# Changes to a nanobody against an SHSP domain-containing protein

The target is an SHSP domain-containing protein.

Target sequence: MITMPAFKDLYEMIRQLMDEEEEEIENTINEAEKEIEGMIPLYTRYEEGGSLYYIIDVPFINYSTVYVKIEKNHLDFSCQDKKQRKYTLRIKIPEKYQNYDVKVINRKGFVKIVLSKT

Starting nanobody, numbered sequentially rather than by an antibody scheme: EVQLVESGGGLVQPGGSLRLSCAASGFTINLYSMAWFRQAPGKEREGVSGINKARGSTYYADSVKGRFTISSDNAKNTVYLQMNSLRPEDTAVYYCARSESFTNRLLDESKYDYWGKGTLVTVSS

The two are predicted to dock like this:
């Protein structure tokens, strides 16, 4: 027997379903963009010493093609490798870090992005 | 090797205009915040204007707001400072600087790790 939630529980349920639907729509858009705009690279995220780090793995990266754009709550990364394959990545920036300084560090086979206190 | 070469300085009358250029080599300006600083004789160097293209933001010292415009051209790897309505107090050596990265403190001298040799701007009758 299915029991109906209270009004507050129903509101939270609807809100969760709306959030899940929004996420599914974004995932579908991202998959379509992958075929048009290139591949999504593997990456790792970690915090250390009050800073947020992203390690973006792009084998044979062409560093002259690295592009970073910072919106209010997102970071857009793109590059090409030496075979001119496109890589794109959109990262949501947690609220704590949205006004931090951003350093882009090129390394052999990966790009390190560091968000650190201004 | 990272280099910043300023040009476009000179002698100009009050009310006149100059456009300074900062040609960058050894790095791509679109991955860093860039700024102009100036130092008048006998004074400490001060921030004039900065640009953070990743965030689409610019900043100006109060003394130059509305008169100076910072811009950049990624294809030429060059940063510009358009200086209008020049005053005698704008007389200084103007320096181009590159930050460590995309800093939000665009006029904070401590955020800049590479500096040009400067170009002299003289505003005099």
């Amino acid at each position: 027997m299915i029991t109906m939630p209270a009004f507050k529980d129903l509101y939270e349920m609807i809100r969760q379903l709306m959030d899940e639907e929004e996420e599914e729509i974004e995932n579908t858009i991202n998959e379509a963009e992958k075929e048009i705009e290139g591949m999504i690279p593997l990456y790792t995220r970690y915090e250390e010493g009050g800073s947020l780090y992203y390690i973006i793995d792009v084998p044979f990266i062409n560093y002259s093609t690295v592009y970073v754009k910072i919106e209010k709550n997102h970071l857009d990364f793109s590059c090409q490798d030496k075979k001119q394959r496109k890589y794109t990545l959109r990262i949501k920036i947690p609220e704590k870090y949205q006004n931090y300084d951003v350093k882009v560090i090129n390394r052999k086979g990966f790009v390190k992005i560091v968000l650190s206190k201004t | 090797e990272v280099q910043l070469v300023e040009s476009g300085g000179g002698l100009v009358q009050p009310g006149g205009s100059l456009r300074l250029s900062c040609a960058a080599s050894g790095f791509t300006i679109n991955l860093y915040s860039m700024a102009w600083f100036r130092q008048a004789p006998g004074k400490e160097r001060e921030g004039v204007s900065g640009i953070n293209k990743a965030r689409g933001s610019t900043y100006y010292a109060d003394s130059v707001k509305g008169r100076f415009t910072i811009s950049s051209d990624n294809a030429k790897n060059t940063v510009y400072l358009q200086m209008n309505s020049l005053r005698p107090e704008d007389t200084a050596v103007y320096y181009c600087a590159r930050s460590e990265s995309f800093t939000n403190r665009l006029l904070d001298e401590s955020k800049y790790d590479y500096w040009g040799k400067g170009t002299l701007v003289t505003v005099s009758s």

Nothing here has been assayed: all structures and effects on binding are model predictions.

## Threonine in place of Leu31

Binder Leu31, in CDR1, rests against target Val66. With threonine there, the mutant is predicted to fall far short of the parent sequence, here the starting nanobody. No reliable bound arrangement emerges. A shorter, more polar side chain may give up hydrophobic contact that this version of the binder needs. Leucine stays.

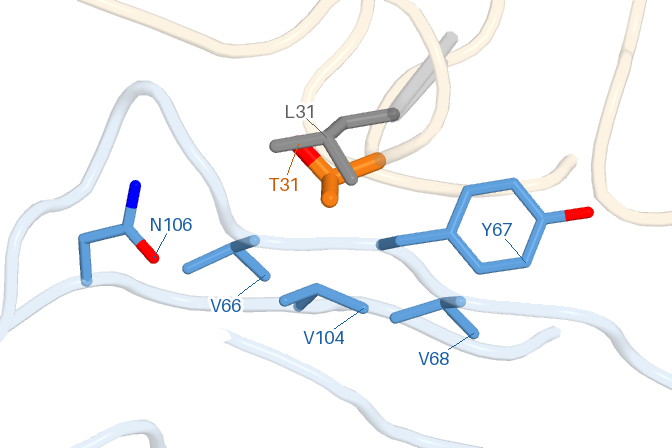
Threonine (orange) in place of binder Leu31 (gray), with target residues in blue, including Val66, Val68 and Val104. Each close-up shows one of several predicted models, with close polar atoms joined by dashes; the discussion ignores those that don't recur across predictions.

## Tyrosine in place of Ala54, leucine in place of Thr103

Binder Ala54, in CDR2, lies against target Ile70, and their backbones share a hydrogen bond; Thr103, in CDR3, hydrogen-bonds to target Asp101. With tyrosine and leucine at these respective positions, predicted binding suffers badly. The binder's placement becomes uncertain. Tyrosine could crowd the backbone pairing, and leucine's side chain cannot hydrogen-bond, but the two effects cannot be separated. Neither change is kept.

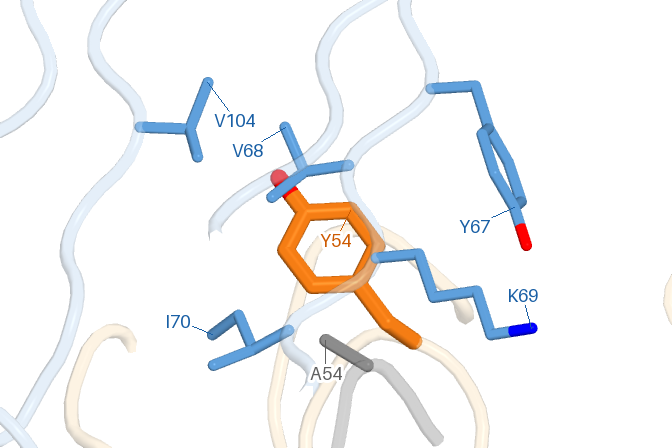
Tyrosine in place of binder Ala54, overlaid on the parent pose near target Val68, Lys69 and Ile70.

## Valine in place of Arg55, phenylalanine in place of Ser101

Binder Arg55, in CDR2, touches target Ile70 and hydrogen-bonds to the backbone of target Tyr100; Ser101, in CDR3, meets target Lys103. Valine and phenylalanine together are expected to make the nanobody bind far worse. The model finds no convincing complex. Losing arginine's reach and hydrogen bond is a plausible cause, though phenylalanine's bulk may also matter. Both are dropped.

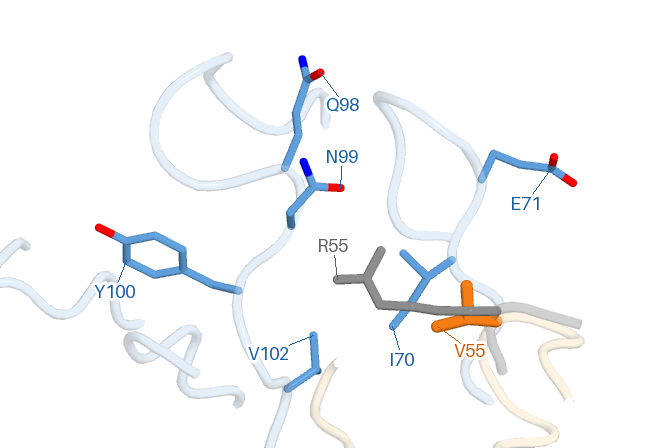
Valine in place of binder Arg55, overlaid on the parent pose near target Ile70, Gln98 and Tyr100.

## Threonine in place of Leu31, leucine in place of Phe102

Binder Leu31 contacts target Val66, while Phe102, in CDR3, covers target Val102 and Val104 and pairs with the backbone of Val102. Introduced into the parent sequence, threonine and leucine produce a predicted gain in binding. Both are carried forward.

Leu102 retains the packing and backbone bond with target Val102, and Thr31 settles against target Val68 and Val104. Binder Asn30 gains contact with target Tyr67 and a hydrogen bond to the backbone of Val68, which binder Ala54 now touches too. Binder Asn104 loses its bonds to target Asn99 and Asp101. Since threonine alone fares poorly, the smaller residue at 102 may be what lets CDR1 settle along the target strand.

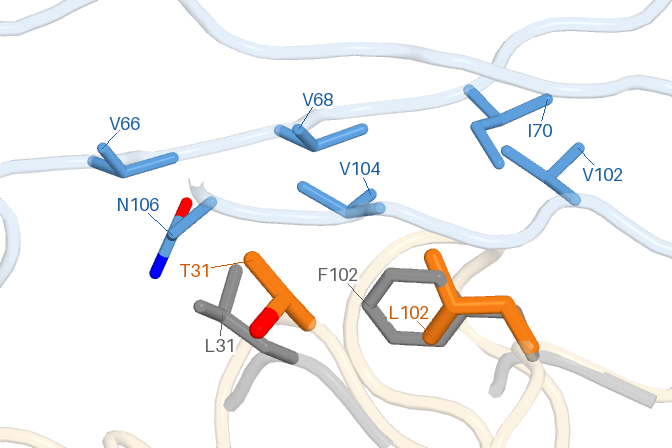
Leucine in place of binder Phe102 and threonine in place of Leu31, near target Val66, Val68, Val102 and Val104.

## Valine in place of Thr31, histidine in place of Arg55

Binder Thr31 sits on target Val68 and Val104; Arg55 touches target Ile70 and now bonds to the backbones of both Gln98 and Tyr100. Compared with the parent sequence, the valine and histidine mutant is computed to bind far worse.

Val31 keeps threonine's contacts. His55 still touches target Ile70 but makes neither hydrogen bond, which suggests, without isolating it, that the shorter histidine is responsible. The parent sequence stands.

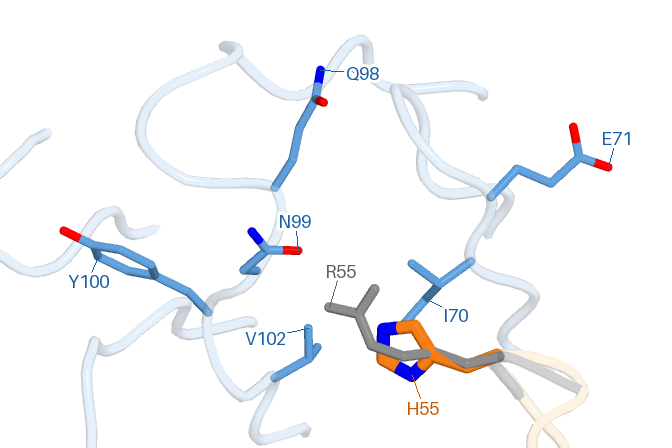
Histidine in place of binder Arg55, with target Ile70, Gln98 and Tyr100.

## Arginine in place of Ser101

Binder Ser101 lies against target Lys103. The arginine mutant is predicted to underperform the parent sequence. Arg101 only grazes target Asp101, Val102, Ser116 and Lys117, although binder Leu102 gains contact with target Ile70. A long, positive side chain probably suits this lysine-flanked spot poorly. Serine remains.

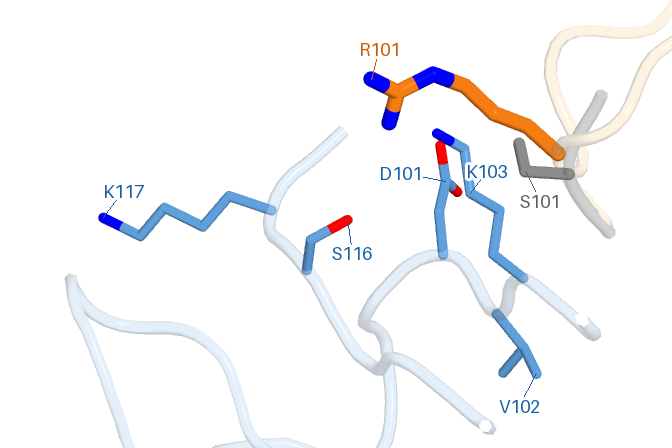
Arginine in place of binder Ser101, near target Asp101, Lys103 and Lys117.

## Aspartate in place of Gly56

Binder Gly56, in CDR2, has no consistent contact with the target. With aspartate there, modelled binding suffers severely. No dependable pose results, and direct contacts do not explain the loss. Glycine, which is retained, may allow a loop shape that positions binder Ala54 and Arg55.

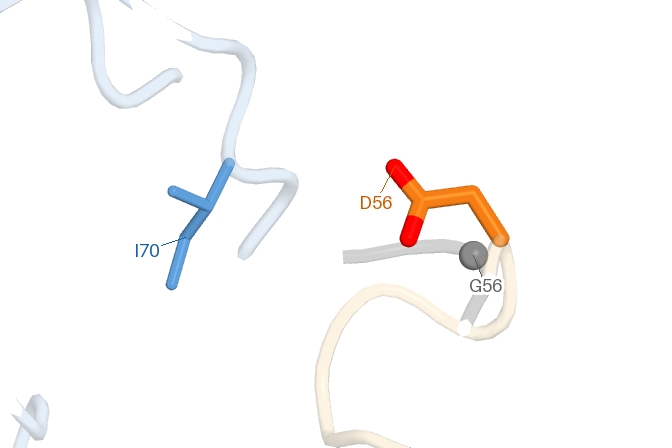
Aspartate in place of binder Gly56, overlaid on the parent pose with target Ile70.

## Aspartate in place of Asn30

Binder Asn30, in CDR1, leans on target Tyr67 and hydrogen-bonds to the backbone of target Val68. Aspartate is predicted to make the nanobody bind much more weakly. The model cannot place this mutant with confidence. Aspartate has a similar shape but trades a hydrogen-bond donor for a negative charge, a likely mismatch with a backbone carbonyl. Asparagine stays.

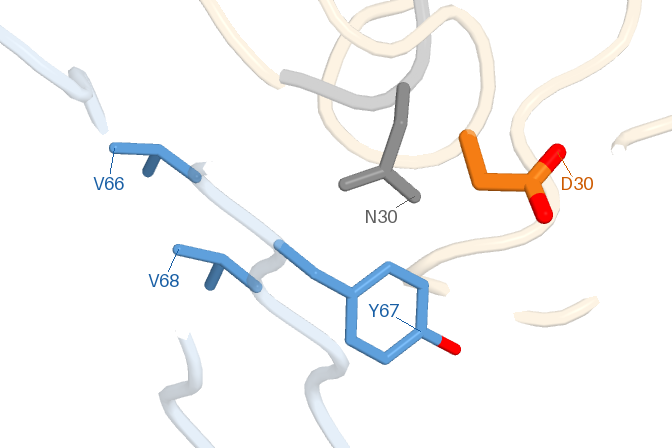
Aspartate in place of binder Asn30, beside target Val66, Tyr67 and Val68.

## Tyrosine in place of Arg55

Binder Arg55 runs past target Ile70 to the backbones of Gln98 and Tyr100. Placed in the parent sequence, tyrosine produces a large computed loss in binding. The bound arrangement is unresolved. As with valine and histidine, the new side chain presumably cannot reproduce arginine's flexible reach and multiple donors, and here no second change clouds the comparison. Arginine is kept.

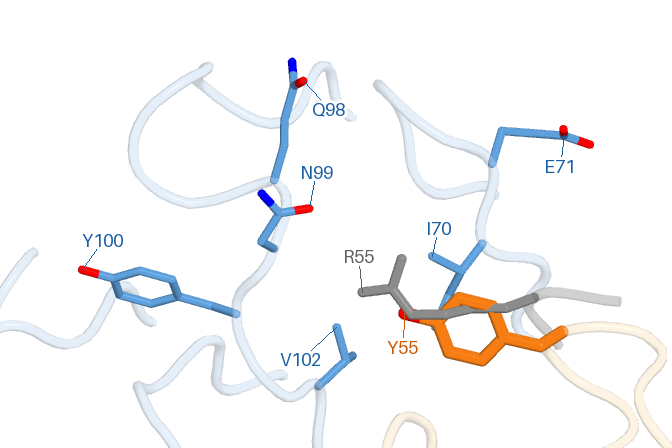
Tyrosine in place of binder Arg55, with target Ile70, Gln98 and Tyr100.

## Proline in place of Thr28

Binder Thr28, in CDR1, only brushes target Ser64 and Val66. Set against the parent sequence, the proline mutant has better predicted binding and is carried forward.

Pro28 lightly touches the same residues and target Tyr63. Binder Asn30 gains packing against target Val68, while binder Thr31 loses it. These small shifts hardly explain the gain; proline may stiffen the loop in a useful shape.

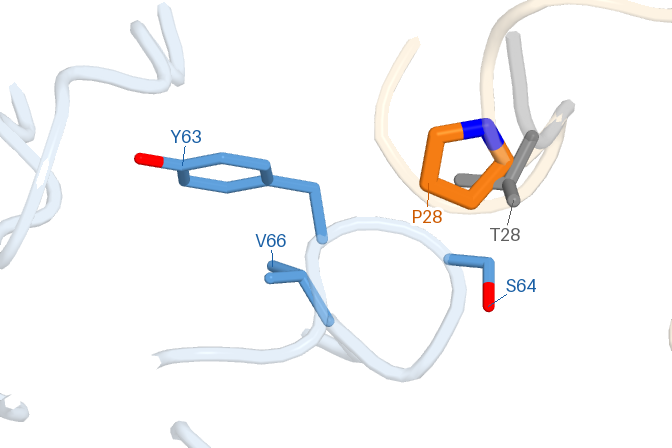
Proline in place of binder Thr28, near target Tyr63, Ser64 and Val66.

## Arginine in place of Ser101, with Pro28 present

Binder Ser101 still contacts target Lys103. In this background, the arginine mutant is predicted to trail the parent sequence by a wide margin. This time no trustworthy complex appears. Both arginine results fit crowding or charge repulsion near target Lys103, so serine stays.

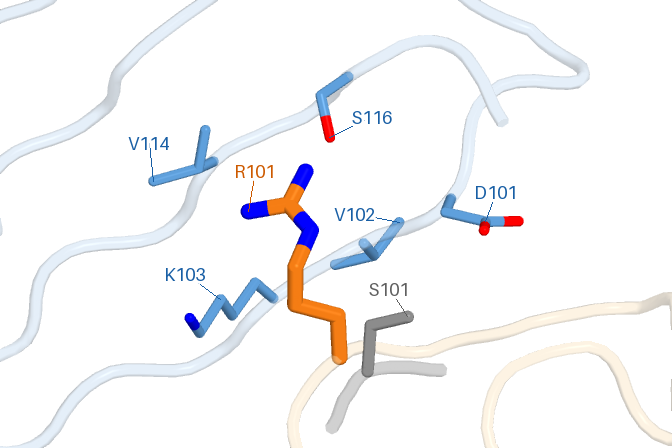
Arginine in place of binder Ser101, overlaid on the parent pose near target Asp101, Lys103 and Ser116.

## Tryptophan in place of Leu102, isoleucine in place of Thr103

Binder Leu102 has packing and a backbone bond with target Val102, and binder Thr103 hydrogen-bonds to target Asp101. With tryptophan and isoleucine, expected binding drops sharply. The model settles on no clear pose. Tryptophan may overfill the space and isoleucine removes a hydroxyl, so either could be responsible. Both are discarded.

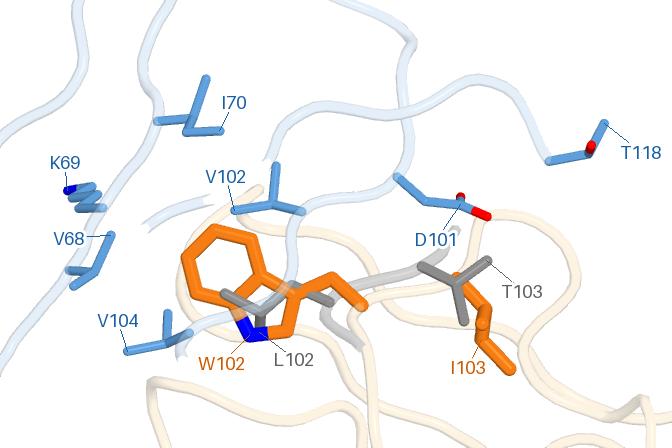
Tryptophan in place of binder Leu102 and isoleucine in place of Thr103, near target Ile70, Asp101 and Val102.

## Lysine in place of Arg105

Binder Arg105, in CDR3, makes only glancing contact with the target's terminal Thr118. With lysine, the nanobody is predicted to bind about as well as before. Lys105 rests against Thr118 and hydrogen-bonds to it, but contacts with a chain end may be worth little, and the charge is unchanged. The parent sequence keeps arginine.

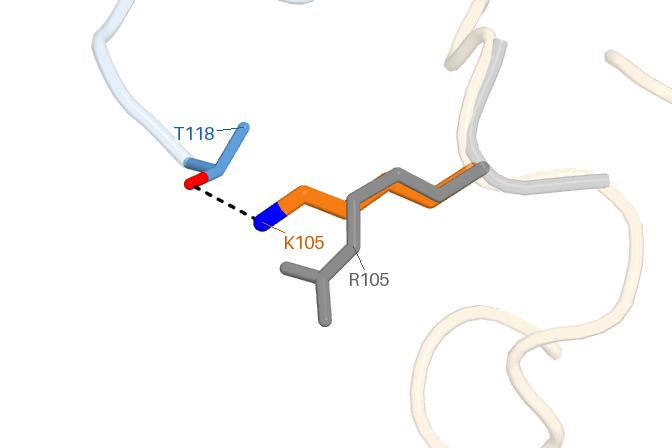
Lysine in place of binder Arg105, beside target Thr118.

## Isoleucine in place of Thr31

Binder Thr31 currently contacts target Val66 and Val104. Introducing isoleucine produces a predicted gain in binding, and the change joins the parent sequence.

Ile31 reaches target Tyr63, Val66, Tyr67, Val68 and Val104. Binder Phe27 and Pro28 now press against target Tyr63, and binder Tyr32 hydrogen-bonds to it, while Asn30 loses its packing with target Val68. The larger, nonpolar side chain probably fills this hydrophobic patch more completely and draws CDR1 closer.

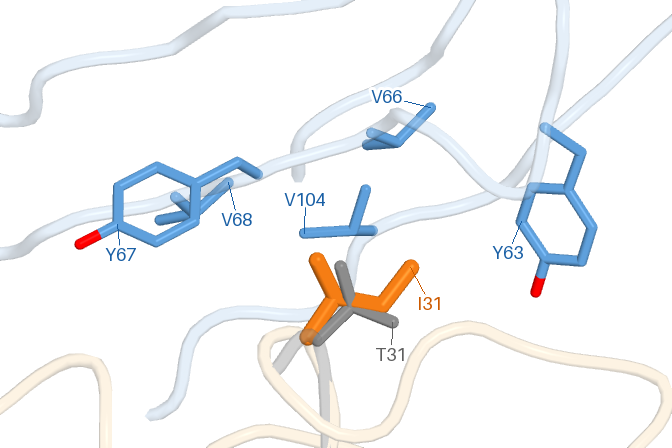
Isoleucine in place of binder Thr31, among target Tyr63, Val66, Tyr67, Val68 and Val104.

## Arginine in place of Leu102

Binder Leu102 holds target Val102 through packing and a backbone hydrogen bond. Relative to the parent sequence, the arginine mutant's computed binding is far worse. It has no well-defined placement, perhaps because burying a charge among the target's valines is costly. Leucine remains.

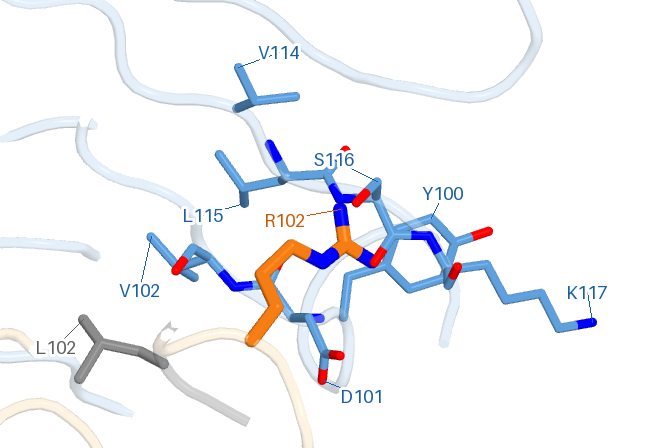
Arginine in place of binder Leu102, overlaid on the parent pose near target Tyr100, Asp101 and Val102.

## The final sequence and what the target favors

The best design has proline in place of Thr28, isoleucine in place of Leu31 and leucine in place of Phe102. It is predicted to bind far better than the starting nanobody, with a confidently modelled interface.

Final sequence: EVQLVESGGGLVQPGGSLRLSCAASGFPINIYSMAWFRQAPGKEREGVSGINKARGSTYYADSVKGRFTISSDNAKNTVYLQMNSLRPEDTAVYYCARSESLTNRLLDESKYDYWGKGTLVTVSS

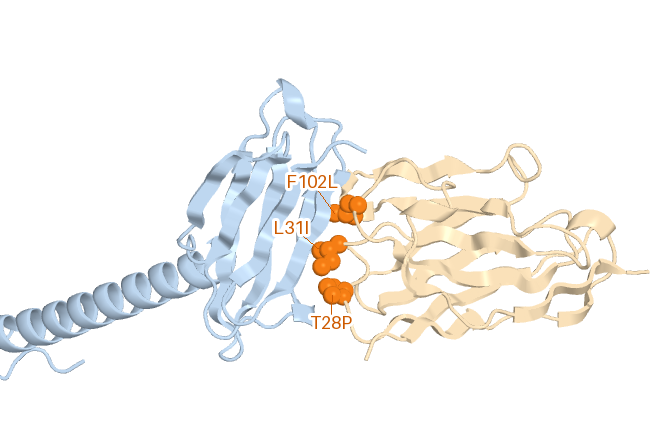
The final complex, with the target pale blue, the binder pale orange and side chains that differ from the start as orange spheres.

The predictions favor a binder that covers the target's hydrophobic patch while hydrogen-bonding to its backbone. In CDR1, that means isoleucine at 31 against the target's valines and tyrosines, a neutral amide at 30 for the backbone of target Val68, and proline at 28, which joins Phe27 and Tyr32 around target Tyr63. In CDR2, they favor small Ala54 paired with target Ile70, Arg55 reaching the backbones of target Gln98 and Tyr100, and glycine at 56. In CDR3, they favor small Ser101 beside target Lys103 and medium-sized, nonpolar Leu102 on target Val102. Binder Thr103 and Lys111 meet target Asp101 through a hydrogen bond and a salt bridge, respectively, while position 105 accepts arginine or lysine.

The predictions argue against aspartate at binder positions 30 or 56, arginine at 101 or 102, and replacing Arg55. Large aromatics at 54 or 102 and nonpolar residues at 103 also look unfavorable, though that evidence comes only from paired changes.